Substitutions in a minibinder designed against Salmonella enterica DamX

A tryptophan on a β-strand of the DamX protein from Salmonella enterica lies amid the polar and charged side chains of the site addressed here by a 67-residue helical minibinder. None of these binders has been made or assayed, and all structures and binding effects are computed.

Target sequence: MKSTEPAATPKATTAPTAAPKATASAAPVQTAKPAQASTTPVAGGGKSAGNVGALKSAPSSHYTLQLSSSSNYDNLNGWAKKENLKNYVVYETTRNGQPWYVLVTGVYASKEDAKRAVSTLPADVQAKNPWAKPLHQVQADLK

Starting design: SWEEFLREARALLREATEFWYENGPPNDEEEAAFEALQAAMLDGNEDEARRSYRRFRRIFERRRRRA

Predicted structure:
């Protein structure tokens, strides 16, 4: 008689499941501050060139000409100076959470007036496909 | 070739600006794709420019189909 039984394997225990917890943030609360802010830095806007205020105050149904845009303000503003553009504006907006800069020129009562103005631009500027942009879109980008 | 690509891409960009003149301005997605293609062409990054071209063309073709 020769009998030896191999032993069975013990069972494993499963790991517990972690539950994610998400809580919606409360809305920001306005608080009155005591006067003690003697070194508060100015909340600065981004970079801009030209009369951005004229774009903000012009009728929203008017147009500008968008000439170019870039992630690099100095390249864009430098190009505008190199082309000797007379009445240009560079304004800041956001693309994908990052600063973006837009170069525009003029305020026109109609898209037809804006399109006629393209032929007055330097040839290198015309080659970049200027297009008439409604001011309400510019004004929305400025917010 | 790179020069043939640039010629084709410039034609598409011009077609887009003409379409916007007749049918209304781009939305944010279409405008951003246009701008990304232009930037990649200026940088001379051929792989990025070709990817950006396909993306912009798809967005613009969708816009035209809806017009």
């Amino acid at each position: 008689m020769k009998s030896t039984e191999p032993a069975a394997t013990p069972k494993a225990t499963t790991a517990p499941t972690a539950a994610p917890k998400a809580t919606a943030s409360a809305a920001p609360v306005q608080t009155a501050k005591p006067a003690q802010a003697s070194t508060t830095p100015v909340a600065g806007g981004g970079k801009s060139a030209g009369n951005v205020g004229a774009l903000k105050s012009a009728p929203s149904s008017h147009y500008t000409l968008q000439l170019s845009s870039s992630s690099n303000y100095d390249n864009l503003n430098g190009w505008a100076k190199k082309e000797n553009l007379k009445n240009y504006v560079v304004y800041e907006t956001t693309r994908n959470g990052q600063p973006w800069y837009v170069l525009v020129t003029g305020v026109y009562a109609s898209k037809e007036d804006a399109k006629r103005a393209v032929s007055t631009l330097p040839a290198d500027v015309q080659a970049k496909n200027p297009w008439a942009k409604p001011l309400h879109q510019v004004q929305a980008d400025l917010k | 070739s790179w020069e043939e690509f640039l010629r084709e891409a410039r034609a598409l960009l011009r077609e887009a600006t003409e379409f916007w003149y007749e049918n209304g301005p781009p939305n944010d997605e279409e405008e951003a794709a246009f701008e990304a293609l232009q930037a990649a062409m200026l940088d001379g990054n051929e792989d990025e420019a070709r990817r950006s071209y396909r993306r912009f063309r798809r967005i613009f073709e969708r816009r035209r189909r809806r017009a």

That tryptophan is Trp131. Three-letter names refer to the target, and binder residues are spelled out. Each variant is made from, and compared with, the best design so far, called the working design.

The first variant changes glutamate 35 to histidine in helix 2. The glutamate forms a salt bridge with Arg95, hydrogen bonds to Gln66 and Trp100, and lies against Ser69. The prediction is a worse binder, and glutamate stays. Histidine keeps the Gln66 bond and touches Ser68 and Ser69, but gives up Arg95 and Trp100, probably because it lacks a negative charge.

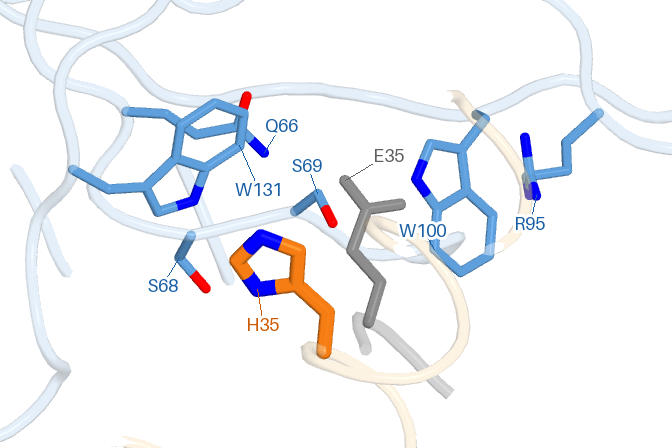
Glutamate 35 to histidine near Gln66, Arg95 and Trp100, with the old side chain gray, the new one orange and target residues blue. These views use one predicted model apiece and draw its polar contacts as dashes; some don't hold up in repeat predictions, and the text doesn't count them.

The next substitution is aspartate 28 to arginine, at a helix 2 position with no persistent target contact. This variant is expected to bind about as tightly as the working design and is not adopted. Arginine also finds no partner, which may explain why reversing the charge matters little.

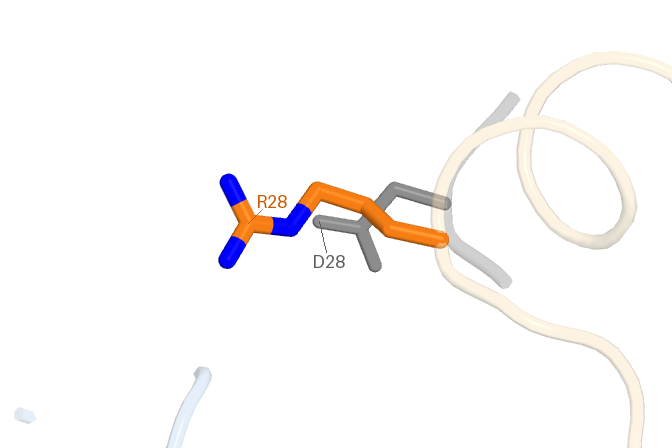
Aspartate 28 to arginine, with no target residue near enough to draw.

Threonine 17 to leucine alters a helix 1 residue resting on Asn129 and Trp131. The variant shows a large loss of predicted affinity and is discarded. Leucine touches the same pair, but tryptophan 20 leaves Trp131, tyrosine 21 loses its hydrogen bond to Lys111, and proline 25 leaves Pro134. The larger side chain seems to push the binder out of register.

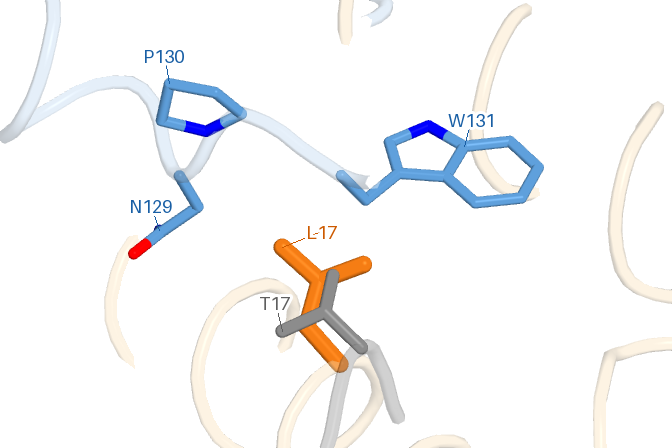
Threonine 17 to leucine beside Asn129, Pro130 and Trp131.

One turn along, tryptophan 20 to phenylalanine replaces another partner of Trp131. The modelled interface is far poorer, so tryptophan remains. Phenylalanine loses Trp131 and only grazes Lys111, while helix 2 picks up contacts with Asn75, Leu76 and Trp79. The smaller ring apparently cannot hold the original arrangement.

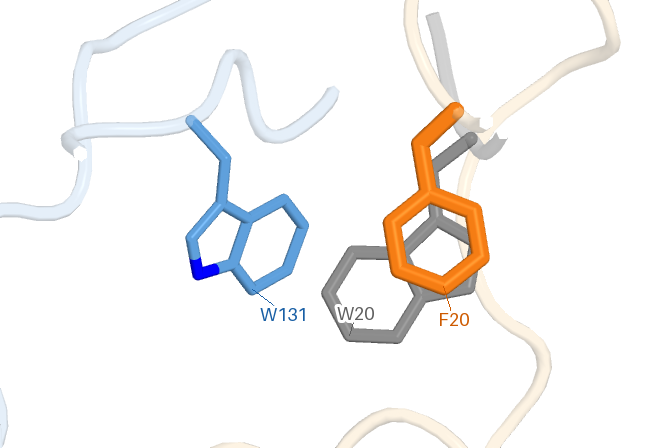
Tryptophan 20 to phenylalanine near Trp131.

Leucine 42 to phenylalanine changes a helix 2 residue that just brushes Lys128. This is predicted to be a better binder, and it becomes the working design. The ring lies against both Trp79 and Lys128, probably supplying nonpolar contact that leucine is too small to make.

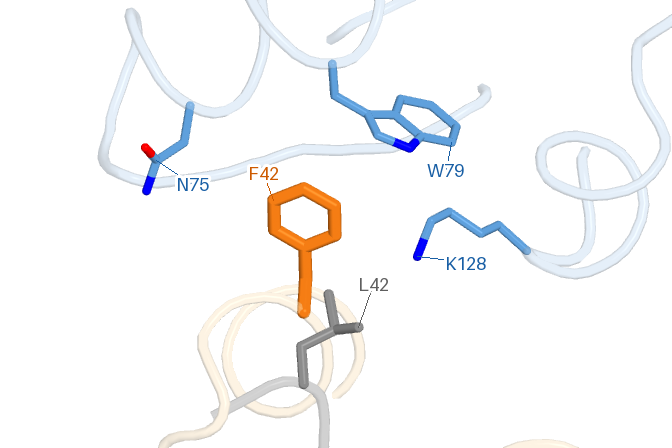
Leucine 42 to phenylalanine among Asn75, Trp79 and Lys128.

Tyrosine 21 to aspartate replaces a helix 1 residue that contacts Lys111, Glu112 and Lys115 and makes a backbone hydrogen bond with Lys111. In the model, the variant binds less tightly, and it is set aside. Aspartate forms salt bridges with both lysines, but the hydrogen bond and the Glu112 contact disappear, and proline 25 leaves Pro134 and Gln137. Charge pairing seems not to make up for the ring's broad surface.

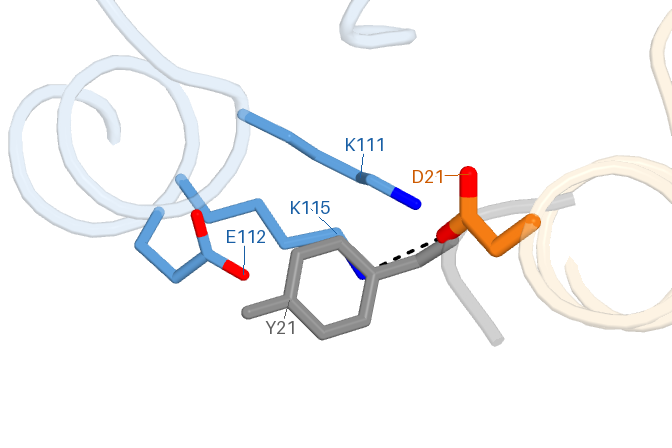
Tyrosine 21 to aspartate facing Lys111, Glu112 and Lys115.

Glutamate 31 to leucine removes a helix 2 carboxylate that pairs with Arg95 and Lys133, hydrogen bonds to Gln137, touches Trp131 and sits near the like-charged Asp141. Computed affinity is essentially unchanged, and glutamate is retained. Leucine rests on Trp131, Lys133 and Gln137. Nonpolar packing and relief from Asp141 may offset the lost salt bridges.

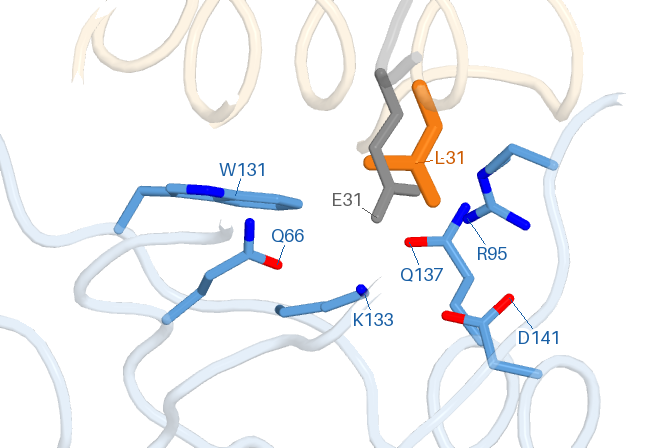
Glutamate 31 to leucine among Arg95, Trp131, Lys133, Gln137 and Asp141.

Tryptophan 20 to leucine revisits the helix 1 contact with Trp131. The predicted interface is much weaker, and the substitution is dropped. Leucine has no lasting target contact, and glutamate 31 also loses Trp131. Together with the phenylalanine result, this suggests that the position needs the full size of the indole.

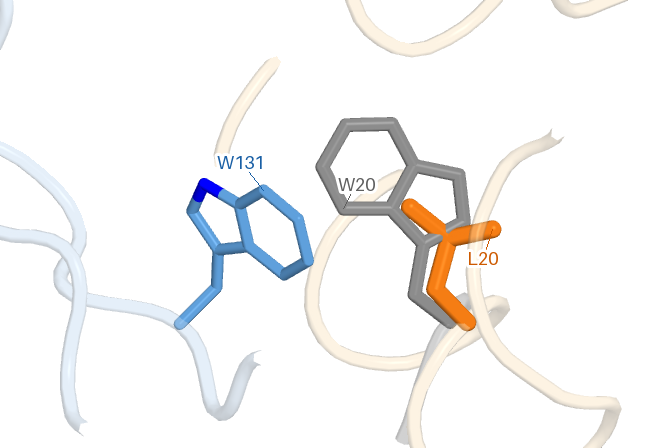
Tryptophan 20 to leucine near Trp131.

In the loop between the helices, proline 25 to asparagine replaces a residue lying against Pro134 and Gln137. The calculation indicates a worse binder, so proline stays. Asparagine trades that packing for a hydrogen bond to Lys111, and glutamate 31 loses its salt bridge with Arg95. Proline's rigid ring may both fit the surface and steady the loop.

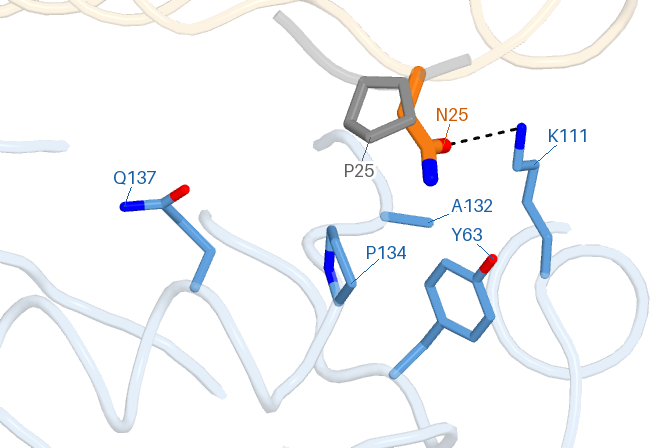
Proline 25 to asparagine near Lys111, Pro134 and Gln137.

Phenylalanine 34 to methionine changes a helix 2 residue in contact with Trp131. This variant is expected to bind far less tightly and is not kept. Methionine still reaches Trp131, but threonine 17 leaves Asn129, proline 25 leaves Gln137, and glutamine 38 loses its bond to the Lys128 backbone. A flexible chain probably braces the interface less well than a flat ring.

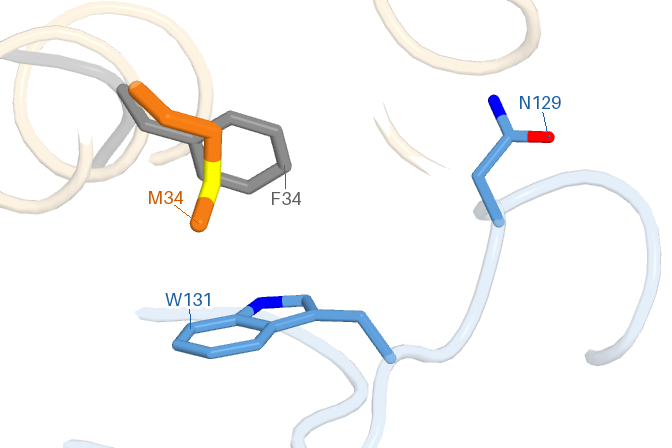
Phenylalanine 34 to methionine beside Asn129 and Trp131.

Glutamate 35 to alanine truncates the side chain that engages Gln66, Ser69, Arg95 and Trp100. Predicted affinity falls, and the working design stands. Alanine makes only glancing contacts, and glutamate 31 loses its polar links to Arg95 and Gln137. As with histidine, the missing carboxylate is the likely cause.

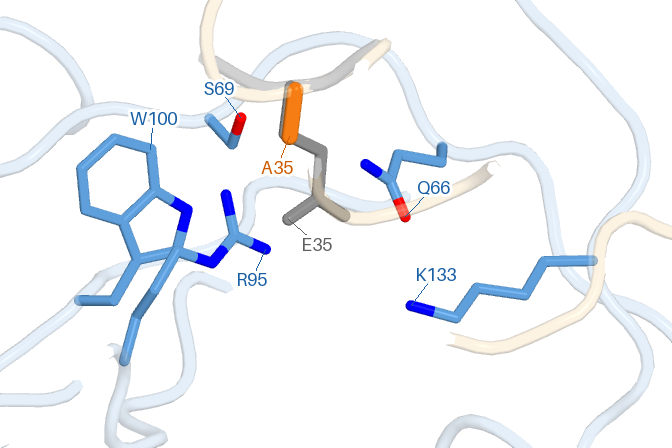
Glutamate 35 to alanine near Gln66, Ser69, Arg95 and Trp100.

Tyrosine 21 to asparagine again replaces the ring that spans Lys111, Glu112 and Lys115. The computed interface is much poorer, and tyrosine is kept. Asparagine preserves the backbone hydrogen bond but packs only against Lys115. It has neither the ring's surface nor aspartate's compensating salt bridges, which could explain the larger penalty.

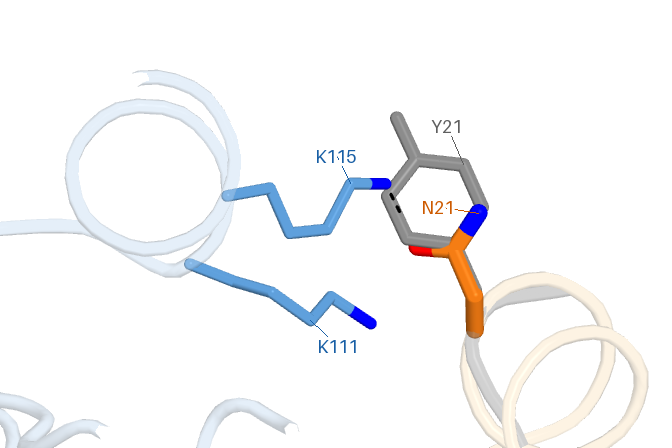
Tyrosine 21 to asparagine near Lys111 and Lys115, with the old binder overlaid on the new pose.

Glutamate 35 to aspartate shortens the partner of Gln66, Ser69, Arg95 and Trp100 by one methylene. The model makes this a better binder, and it is carried forward alongside phenylalanine 42. Aspartate keeps the Arg95 salt bridge and the Gln66 hydrogen bond, and packs against Arg95 and Trp100. Alanine 32 now touches Arg95 too. Unlike histidine and alanine, aspartate preserves the charge, and its shorter reach may let helix 2 sit closer.

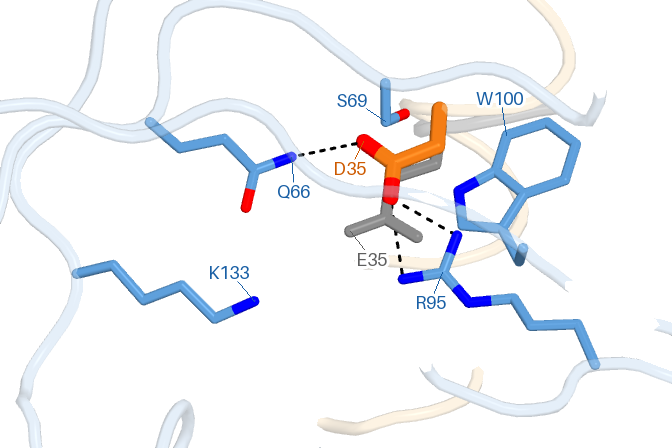
Glutamate 35 to aspartate among Gln66, Ser69, Arg95 and Trp100.

Proline 25 to aspartate puts a charge at the loop position that meets Pro134 and Gln137. Binding is predicted to be far weaker, and the variant is discarded. Aspartate pairs with Lys111, hydrogen bonds to Tyr63 and still touches Pro134, but alanine 32 leaves Arg95 and aspartate 35 leaves Trp100. As with asparagine, new polar bonds seem a poor exchange for proline's shape and rigidity.

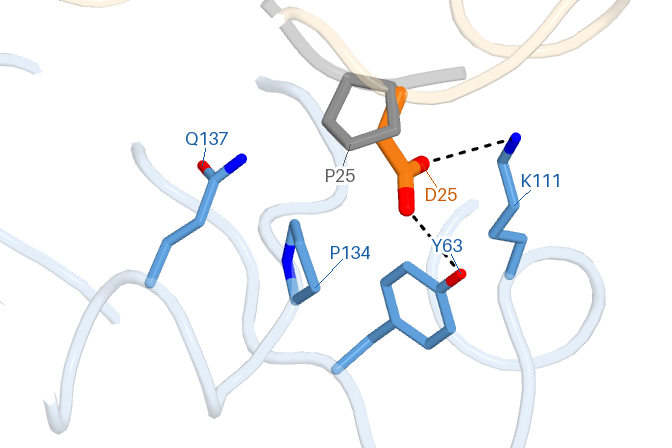
Proline 25 to aspartate near Tyr63, Lys111, Pro134 and Gln137.

Glutamine 38 to phenylalanine removes a hydrogen bond from helix 2 to the Lys128 backbone. Modelled affinity stays about level, and glutamine remains. The ring lies against Ser68 and Lys128, and aspartate 35 gains a hydrogen bond to Ser69, while proline 26 loses one to Gln137. These changes may roughly cancel.

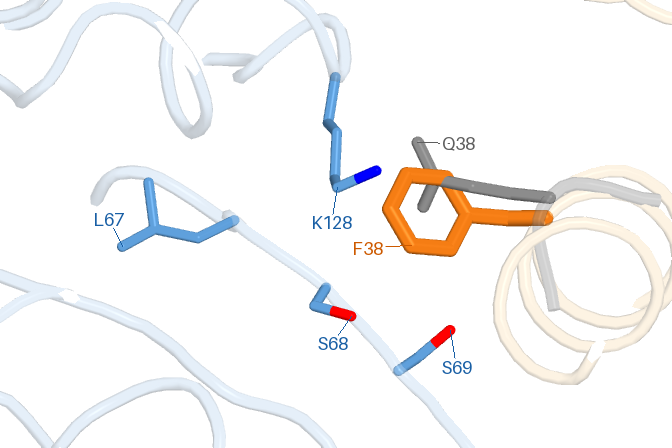
Glutamine 38 to phenylalanine beside Ser68, Ser69 and Lys128.

Aspartate 28 to arginine is now tried in the current working design, where the aspartate still has no regular partner. The predicted interface is poorer this time, and the substitution is not adopted. Arginine forms a salt bridge with Asp141, and phenylalanine 42 gains contact with Asn75. These contacts do not explain the decline.

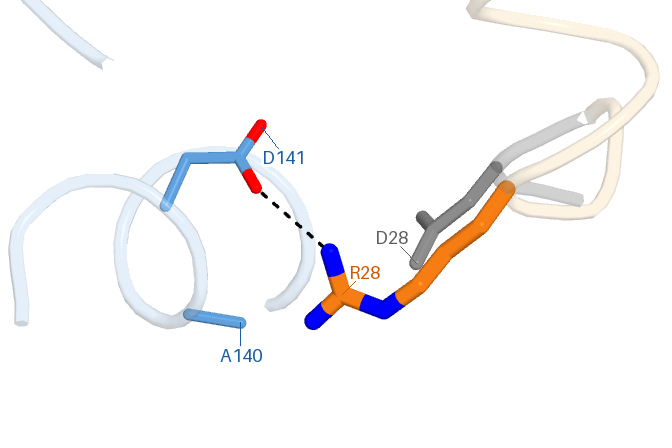
Aspartate 28 to arginine near Ala140 and Asp141.

Alanine 32 to glutamate enlarges a helix 2 residue that touches Arg95. The change is predicted to be neutral, and alanine stays. Glutamate keeps that contact and hydrogen bonds to Asn96, but forms no salt bridge with Arg95. The new bond may offer little advantage over bonding to water.

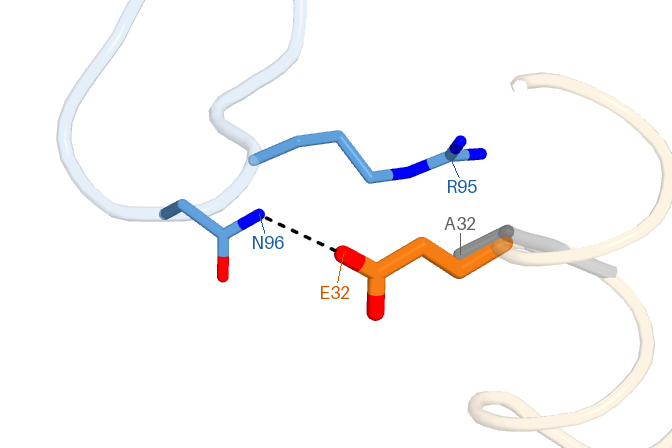
Alanine 32 to glutamate beside Arg95 and Asn96.

Leucine 13 to glutamate alters a helix 1 residue that only skims Asn129. The variant is expected to bind less tightly, so leucine is retained. Glutamate rests on Asn129, and arginine 10 gains a backbone hydrogen bond there but also approaches Lys128. That meeting of positive charges may contribute to the loss.

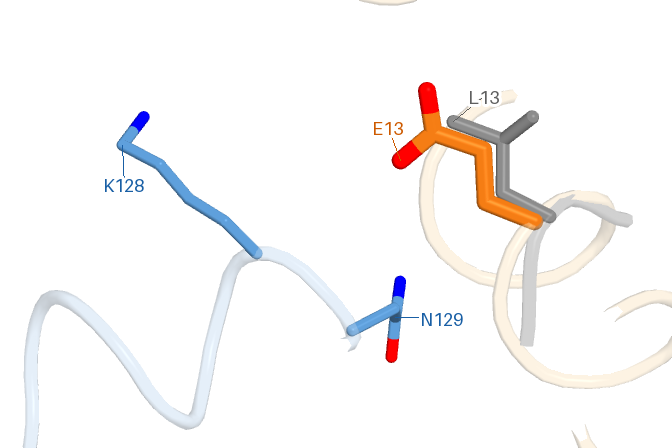
Leucine 13 to glutamate near Lys128 and Asn129.

The best design overall combines leucine 42 to phenylalanine with glutamate 35 to aspartate. It is predicted to bind far better than the starting design, and its interface is modelled with confidence.

Final design: SWEEFLREARALLREATEFWYENGPPNDEEEAAFDALQAAMFDGNEDEARRSYRRFRRIFERRRRRA

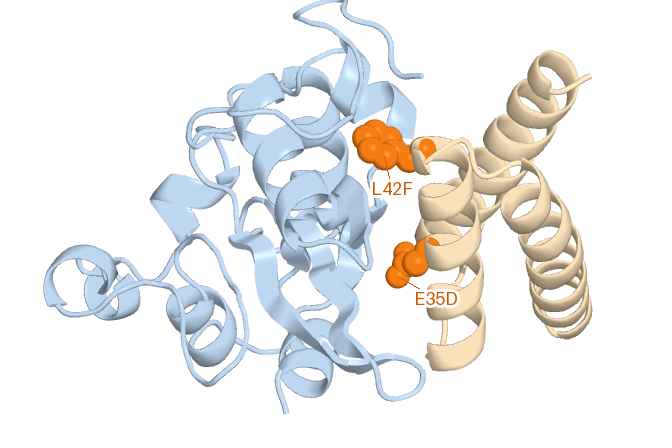
The final complex, with the target pale blue, the binder pale orange and the side chains that differ from the start as orange spheres.

Against this target, the predictions favor a closely fitted cluster around Trp131, with a small threonine at binder position 17, tryptophan at 20 and phenylalanine at 34. They also favor tyrosine 21 across Lys111 and Lys115, proline 25 against Pro134 and Gln137, a short carboxylate at 35 for Arg95 and Gln66, and an aromatic ring at 42 for Trp79. Positions 31, 32 and 38 each tolerate the one alternative tried. The changes to avoid are added bulk at 17, smaller or more flexible side chains at 20 and 34, small polar residues at 21 and 25, loss of the charge at 35, glutamate at 13 and arginine at 28. In these models, a new salt bridge does not make up for disturbed packing.